# Fitting a nanobody to a FYR N-terminal domain-containing protein

The starting design is a nanobody that sets all three CDR loops against the strands, and a neighbouring helix, of a FYR N-terminal domain-containing protein from Mucorineae.

Target sequence: MDRTVVYDRPAFHNQRYIYPVGYKVKKWYRSMVDPKSDTQYICEILDGGQEPIFRLEADDNPGDVYLGPTPTTVWTIAVRRAFAIRNMDYGHNPVGPDFFGLRKNTIAKMIQDLPNANKCKNYIWQTFKIGTTGKTARGKIFRSEDEKEMN

Starting nanobody: QVQLQESGGGSVQAGGSLKLSCAASGRTLRIVRMGWFRQAPGQDREFVATILIDGTTKYADSVKGRFTISRDNAKNTGYLQMNSLKPEDTAVYYCAANTLSVVVTGDDFDYWGQGTQVTVSS

This is the structural model for those sequences.
Amino acid sequence: MDRTVVYDRPAFHNQRYIYPVGYKVKKWYRSMVDPKSDTQYICEILDGGQEPIFRLEADDNPGDVYLGPTPTTVWTIAVRRAFAIRNMDYGHNPVGPDFFGLRKNTIAKMIQDLPNANKCKNYIWQTFKIGTTGKTARGKIFRSEDEKEMN
Amino acid sequence: QVQLQESGGGSVQAGGSLKLSCAASGRTLRIVRMGWFRQAPGQDREFVATILIDGTTKYADSVKGRFTISRDNAKNTGYLQMNSLKPEDTAVYYCAANTLSVVVTGDDFDYWGQGTQVTVSS
């Protein structure tokens, strides 16, 4: 699956995140349709022209696709629906970039390794610790745990 | 504000084909979903097809295999290719669309066209 950095349109990154078109991850979370279940949510970033589009679809509710201007707006709806069927109120908005996996160091490193990532002029480059598994580095350790493998 | 204008309607014999177009115009356009609906006399408006900006499509069972929805994102134009037309396809066909100003969910469309008549004779 090809992930494309859009560096020539400023809405496709900010100081903390790059939003590659074709980015896709799955996240386990509470179901919006069955109060006793979790399901996988497909989180995807699409090319909306001047801005990215954040796409969310639950595996157990196929065809009910959420499209929004930020990862937080789409996840806010999903979280509130999941809590509503359990007769609960979710009092805070979710941290959408976290729910999209964008805050994971392994994913951030992978995105920075994409072609043209260094051309995102407002993005503040992050330095990651690199593990010593098969590589010569300054003795630094890459993050050792990631329950969900990207790719 | 987005405005939608359908074209391509008309009369055709059963078994024939028509291609509908829906041209979107407005300020800043990012049409994230386009859809086609139809309404026959005395009937409720019914879903025909949708296409998302990523090319994902959905069709009503009554048109699968005969109708193809497509879009040209550069022109902000949607299309409905209708093949193997039947008299029961006779209806006013409406284009519908969403922009990204709010989260798009379900069958809730923000903008609607005026409709174009399709008549299929036996």
């Amino acid at each position: 699956m090809d992930r494309t950095v859009v560096y020539d349109r400023p809405a496709f990154h900010n100081q903390r995140y790059i939003y590659p078109v074709g980015y896709k991850v799955k996240k386990w979370y509470r179901s919006m349709v069955d109060p006793k279940s979790d399901t996988q949510y497909i989180c995807e970033i699409l090319d909306g022209g001047q801005e990215p589009i954040f796409r969310l679809e639950a595996d157990d509710n196929p065809g009910d696709v959420y499209l929004g201007p930020t990862p937080t707006t789409v996840w806010t709806i999903a979280v509130r629906r999941a809590f509503a069927i359990r007769n609960m109120d979710y009092g805070h908005n979710p941290v959408g970039p976290d729910f999209f996996g964008l805050r994971k160091n392994t994913i951030a490193k992978m995105i920075q390794d994409l072609p043209n990532a260094n051309k995102c002029k407002n993005y503040i480059w992050q330095t990651f610790k690199i593990g010593t598994t098969g590589k010569t580095a300054r003795g630094k350790i890459f993050r050792s745990e990631d329950e969900k493998e990207m790719n | 504000q987005v405005q939608l204008q359908e074209s391509g309607g008309g009369s055709v014999q059963a078994g024939g084909s028509l291609k509908l177009s829906c041209a979107a115009s407005g300020r800043t356009l990012r049409i994230v979903r386009m859809g086609w609906f139809r309404q026959a006399p005395g009937q409720d408006r019914e879903f025909v097809a949708t296409i998302l900006i990523d090319g994902t499509t959905k069709y009503a069972d009554s048109v699968k295999g005969r109708f193809t929805i497509s879009r040209d994102n550069a022109k902000n134009t949607g299309y409905l290719q209708m093949n193997s037309l039947k008299p029961e396809d006779t209806a006013v066909y409406y284009c519908a669309a969403n922009t990204l100003s709010v989260v798009v969910t379900g069958d809730d469309f923000d903008y609607w066209g005026q409709g174009t008549q399709v008549t299929v004779s036996s």

Residues are numbered sequentially along each chain, not by an antibody scheme. In CDR1, R30 hydrogen-bonds to the backbone of target G48, and V32 rests against target I53 and L67. In CDR2, L52 meets target V65, the binder's I53 meets the target's I53, and D54 forms a salt bridge with target R55. In CDR3, L100 covers target I53, L67, G68 and P69, V103 touches the target helix at T73 and I77, and V104 pairs its backbone with that of target L67.

All structures and binding effects here are computed, and only experiments could confirm them.

## The CDR2 and CDR1 contacts

Round 1. What does L to F at position 52 do in CDR2?

Result: Predicted affinity falls, and the starting design remains the running best. The leucine lies against target V65, whereas the phenylalanine variant cannot be placed reliably. The ring may be too bulky for this spot.

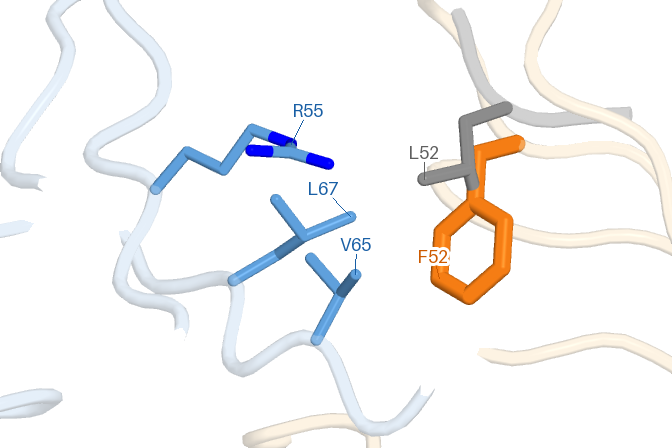
L to F at position 52, with the old side chain in gray, the new one in orange, and target R55, V65 and L67 in blue. Dashes in these pictures mark polar contacts in a single prediction; the text counts only contacts that most of the models share.

Round 2. How does R to Y at position 30, in CDR1, fare?

Result: It underperforms in silico, so R30 stays. Arginine lies along target G48 and G49 and bonds to the backbone there. The variant has no dependable pose, perhaps because a rigid ring follows that loop less easily.

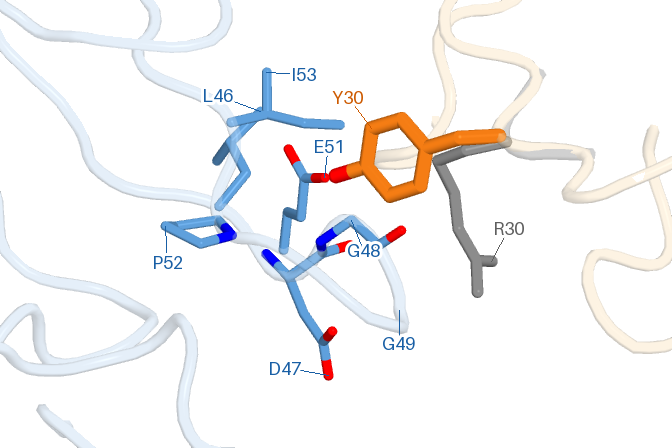
R to Y at position 30, laid onto the earlier design's pose, near target G48, G49 and E51.

## CDR3 along the target strand

Round 3. What follows from L to S at position 29, V to A at position 104 and T to P at position 105?

Result: Predicted affinity rises, and all three substitutions join the running best. Binder position 29 has no steady contact before or after. A104 leans on target Y66, and the backbone bond to target L67 passes from binder position 104 to V103, suggesting that the loop slides by one residue.

Where T105 touches only target Y66, P105 spans target D64, V65 and Y66 and makes a backbone hydrogen bond to target R81. Binder K58 also gains a salt bridge with target D64. Proline may hold the loop in a suitable shape, though no single substitution can take the credit.

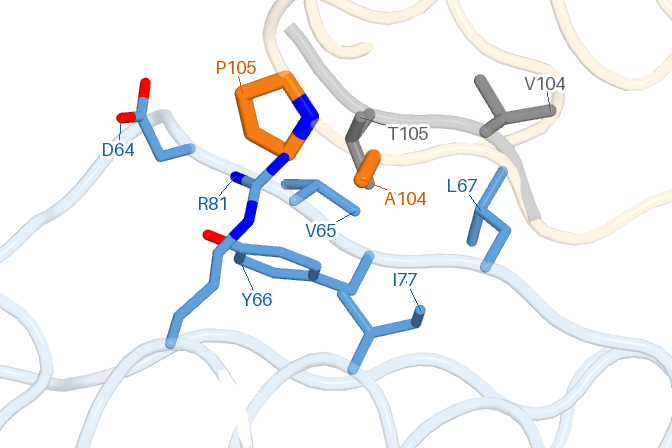
T to P at position 105 and V to A at position 104, with target D64, V65, Y66, L67 and R81.

Round 4. What about T to R at position 99 with V to I at position 103?

Result: The pair is expected to help and is carried forward. Neither residue at position 99 holds a steady contact, and I103 keeps the backbone bond to target L67. Elsewhere, binder V32 and L100 gain contact with target L67, while binder R30 leaves target G48. The benefit may be indirect, since the substituted residues' contacts do not explain it.

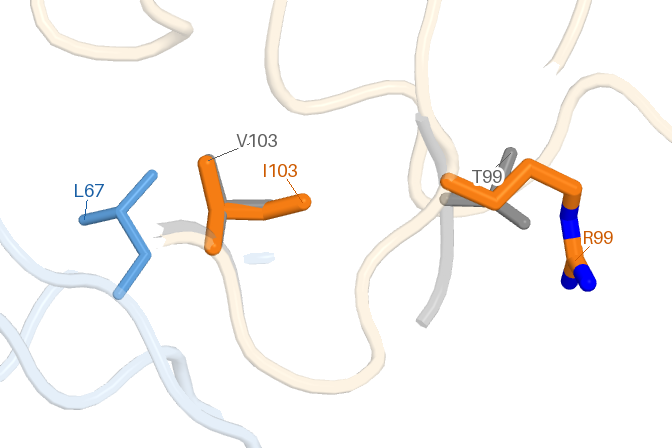
V to I at position 103 and T to R at position 99, with target L67.

## Around target I53 and R55

Round 5. How does the binder respond to I to M at position 53?

Result: Predicted affinity falls sharply, so isoleucine stays. Both side chains touch target I53, leaving the drop unexplained by contacts. A branched, less flexible side chain may simply fit better.

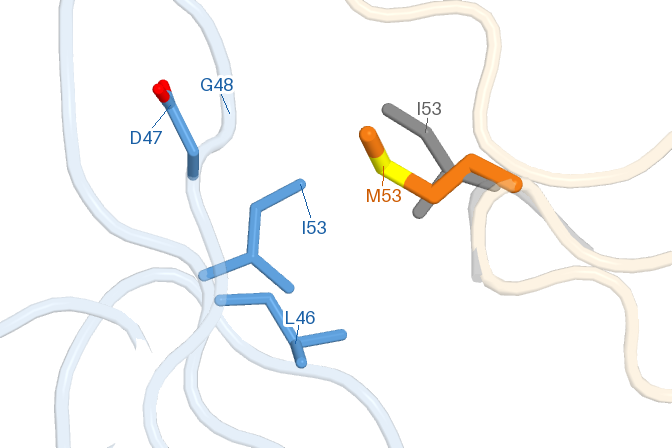
I to M at binder position 53, with target L46, D47, G48 and I53.

Round 6. What happens with R to H at position 30, D to G at position 54 and L to I at position 100?

Result: This variant underperforms badly in silico and is set aside. In the running best, R30 and D54 form salt bridges with target E51 and R55 respectively, and L100 covers the patch around target I53. The variant finds no reliable placement. Losing both charges is a plausible cause, but reshaping position 100 could also matter.

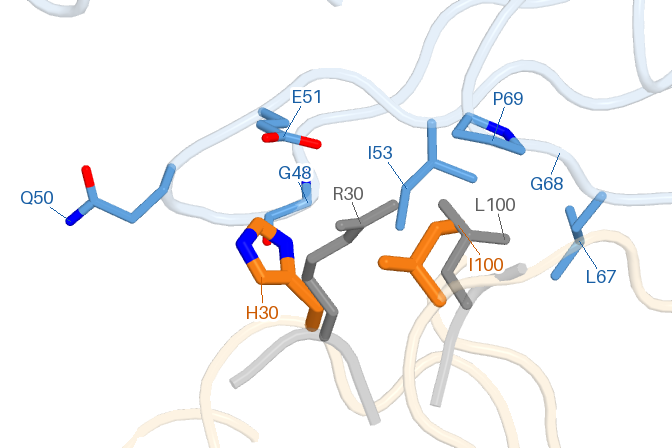
L to I at position 100 and R to H at position 30, with target E51, I53, L67 and P69.

Round 7. Where do D to F at position 54, L to G at position 100 and I to V at position 103 lead?

Result: Together they are expected to hurt greatly, and none is kept. F54 touches target L46, D47 and I53 but gives up the salt bridge. G100 loses the leucine's contacts, while V103 retains the backbone bond. The new aromatic contacts apparently cannot offset the losses.

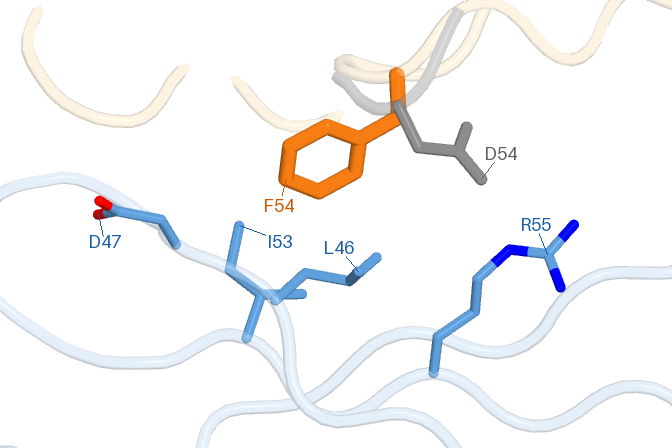
D to F at position 54, with target L46, D47, I53 and R55.

## The target stretch from G63 to P69

Round 8. What is the effect of P to V at position 105 alone?

Result: Predicted affinity falls steeply, and proline remains. P105 sits against target D64, V65 and Y66, but the valine variant has no trustworthy pose. Both residues are small and nonpolar, so proline's ring and constrained backbone probably make the difference.

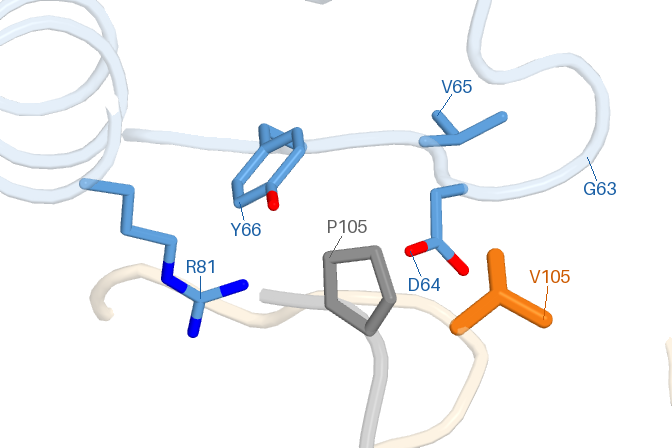
P to V at position 105, with target D64, V65, Y66 and R81.

Round 9. How do L to R at position 100 and S to D at position 101 perform?

Result: They underperform the running best by a wide margin in silico and are dropped. L100 covers a largely nonpolar patch, and S101 just grazes target G68 and P69. The variant's position is uncertain, possibly because burying charges there is costly.

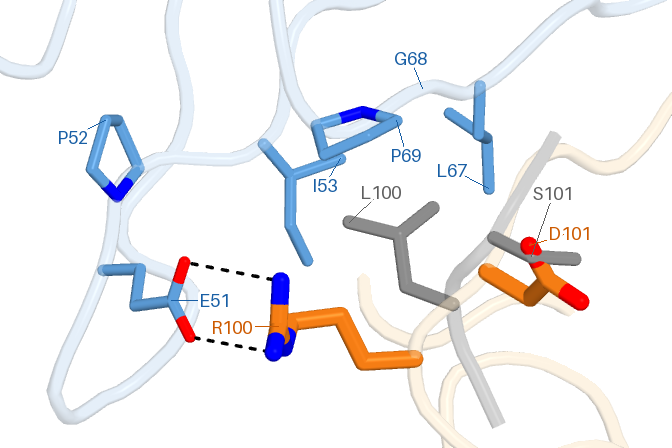
L to R at position 100 and S to D at position 101, with target I53, L67, G68 and P69.

Round 10. What comes of I to N at position 53, K to R at position 58 and A to G at position 104?

Result: A large fall in predicted affinity leaves the running best unchanged. Binder I53 and A104 contact target I53 and Y66 respectively, and K58 pairs with target D64. The variant cannot be positioned with confidence. Arginine keeps the charge, so lost nonpolar contact is one possible cause.

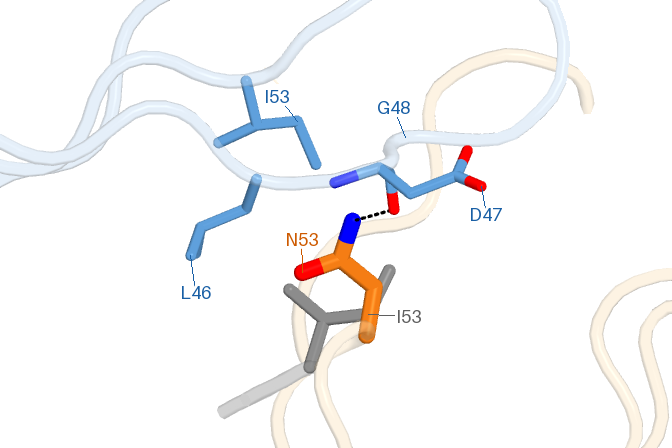
I to N at binder position 53, with target L46, D47, G48 and I53.

Round 11. And D to N at position 54, A to E at position 104 and P to I at position 105?

Result: The set is expected to hurt severely and is not adopted. No clear binding pose emerges. It removes the charge facing target R55, puts an acid where alanine meets target Y66, and replaces the proline, and any of these could contribute.

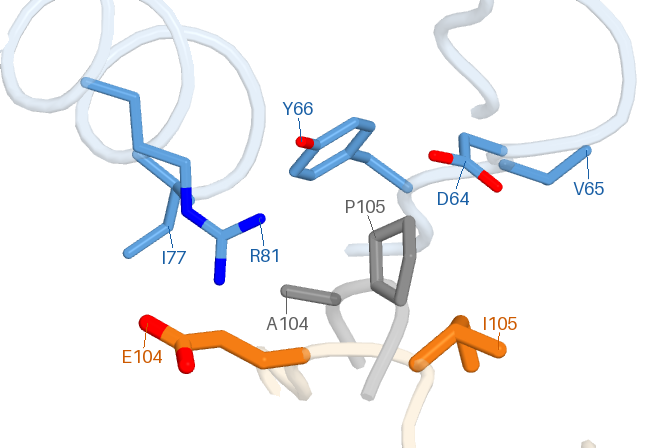
P to I at position 105 and A to E at position 104, laid onto the earlier design's pose, with target D64, Y66 and R81.

## CDR1 and target E51

Round 12. What does R to S at position 30 do?

Result: Serine outperforms arginine in silico and enters the running best. A hydrogen bond to target E51 replaces the salt bridge, and binder L100 trades contact with target L67 for E51. A compact polar side chain may suit this edge better than arginine or the tyrosine tried earlier.

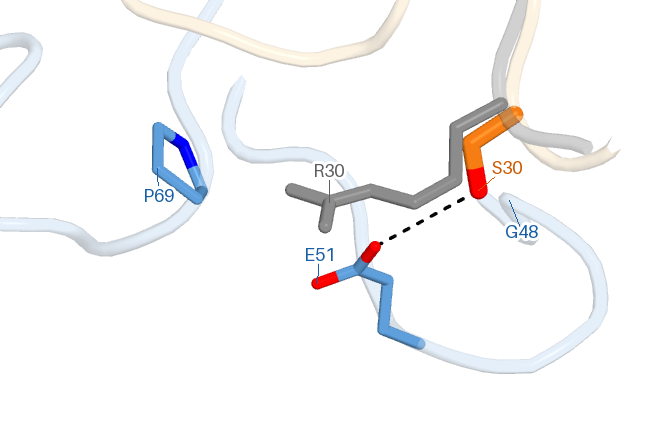
R to S at position 30, with target G48, E51 and P69.

Round 13. How about S to G at position 30, V to I at position 32 and L to D at position 100?

Result: Predicted affinity falls far below the running best, which stands. The variant lacks a reliable pose. Glycine has no hydroxyl for target E51, isoleucine adds bulk where V32 meets target I53 and L67, and aspartate brings charge to the leucine's patch. Their effects cannot be separated.

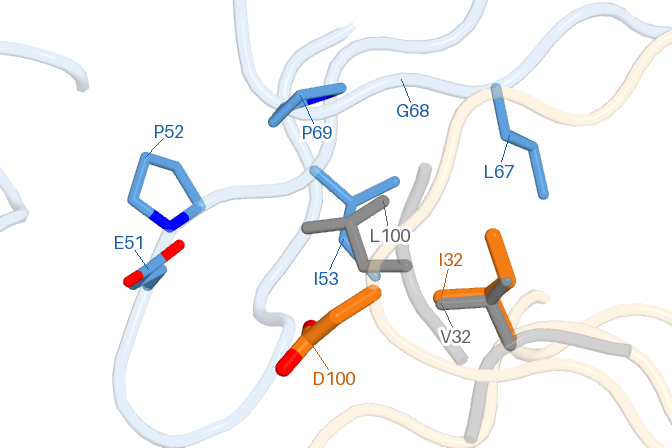
L to D at position 100 and V to I at position 32, with target E51, I53, L67 and P69.

## CDR3 and the target helix

Round 14. What changes with V to D at position 102?

Result: The substitution is expected to hurt a great deal, so valine stays. V102 nestles against target T73 and I77. Aspartate touches and hydrogen-bonds to T73 but loses I77, and binder S30 loses its bond to target E51. The new bond probably does not repay the cost of stripping water from a charge.

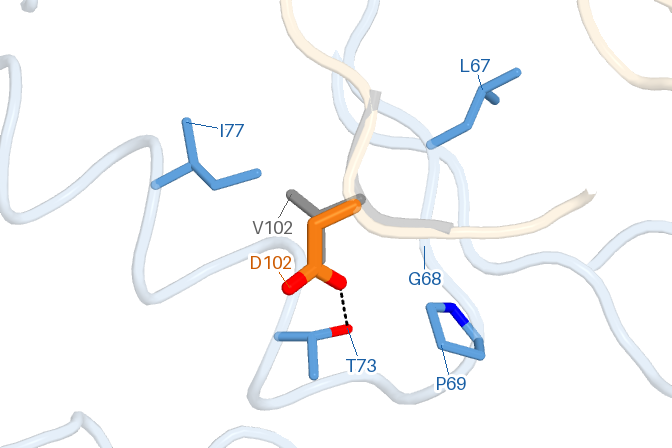
V to D at position 102, with target T73 and I77.

Round 15. What does D to V at position 107 bring?

Result: Predicted affinity rises, and this becomes the running best. Either residue only brushes target R81, so the gain seems indirect. Binder T56 now meets target V65, binder I103 rests on target L67, and binder P105 regains its backbone bond to R81. Binder L52 and P105 lose contact with target L67 and V65 respectively.

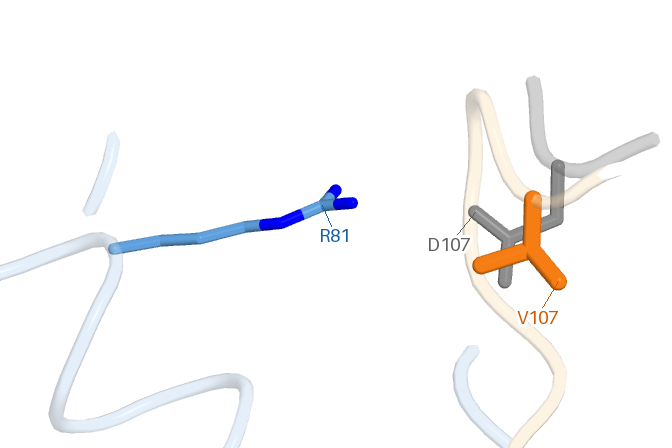
D to V at position 107, with target R81.

## What the target wants from a binder

The best design overall comes from round 15 and far outperforms the start in silico, with a confidently predicted interface. It carries the new residues S29, S30, R99, I103, A104, P105 and V107.

Final nanobody: QVQLQESGGGSVQAGGSLKLSCAASGRTSSIVRMGWFRQAPGQDREFVATILIDGTTKYADSVKGRFTISRDNAKNTGYLQMNSLKPEDTAVYYCAANRLSVIAPGVDFDYWGQGTQVTVSS

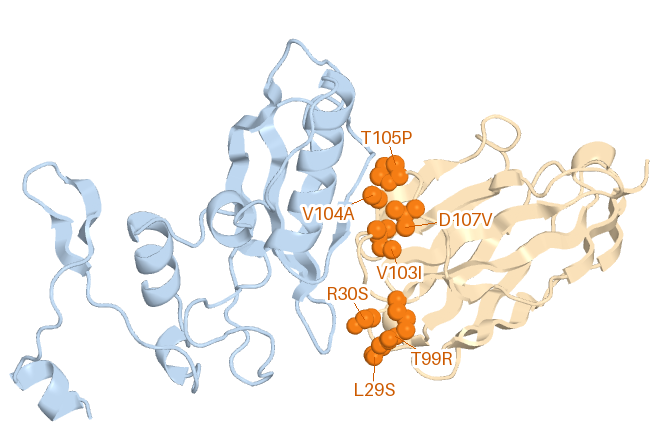
The final complex, with the target in pale blue, the binder in pale orange and the side chains that differ from the start as orange spheres.

The predictions favor a closely fitted nonpolar centre: binder V32, I53 and L100 around target I53, binder L52 on target V65, and binder V102 on target T73 and I77. Along the target strand, they favor a backbone bond from binder position 103 to target L67, followed by alanine and proline against target Y66. At the rim, they favor a small polar residue at binder position 30 near target E51, an acid at 54 facing target R55, and a base at 58 facing target D64.

Single substitutions argue against aromatic rings at binder positions 30 and 52, methionine at 53, aspartate at 102 and valine at 105. Replacing binder D54 or L100 also looks unfavorable, although those positions change only alongside others.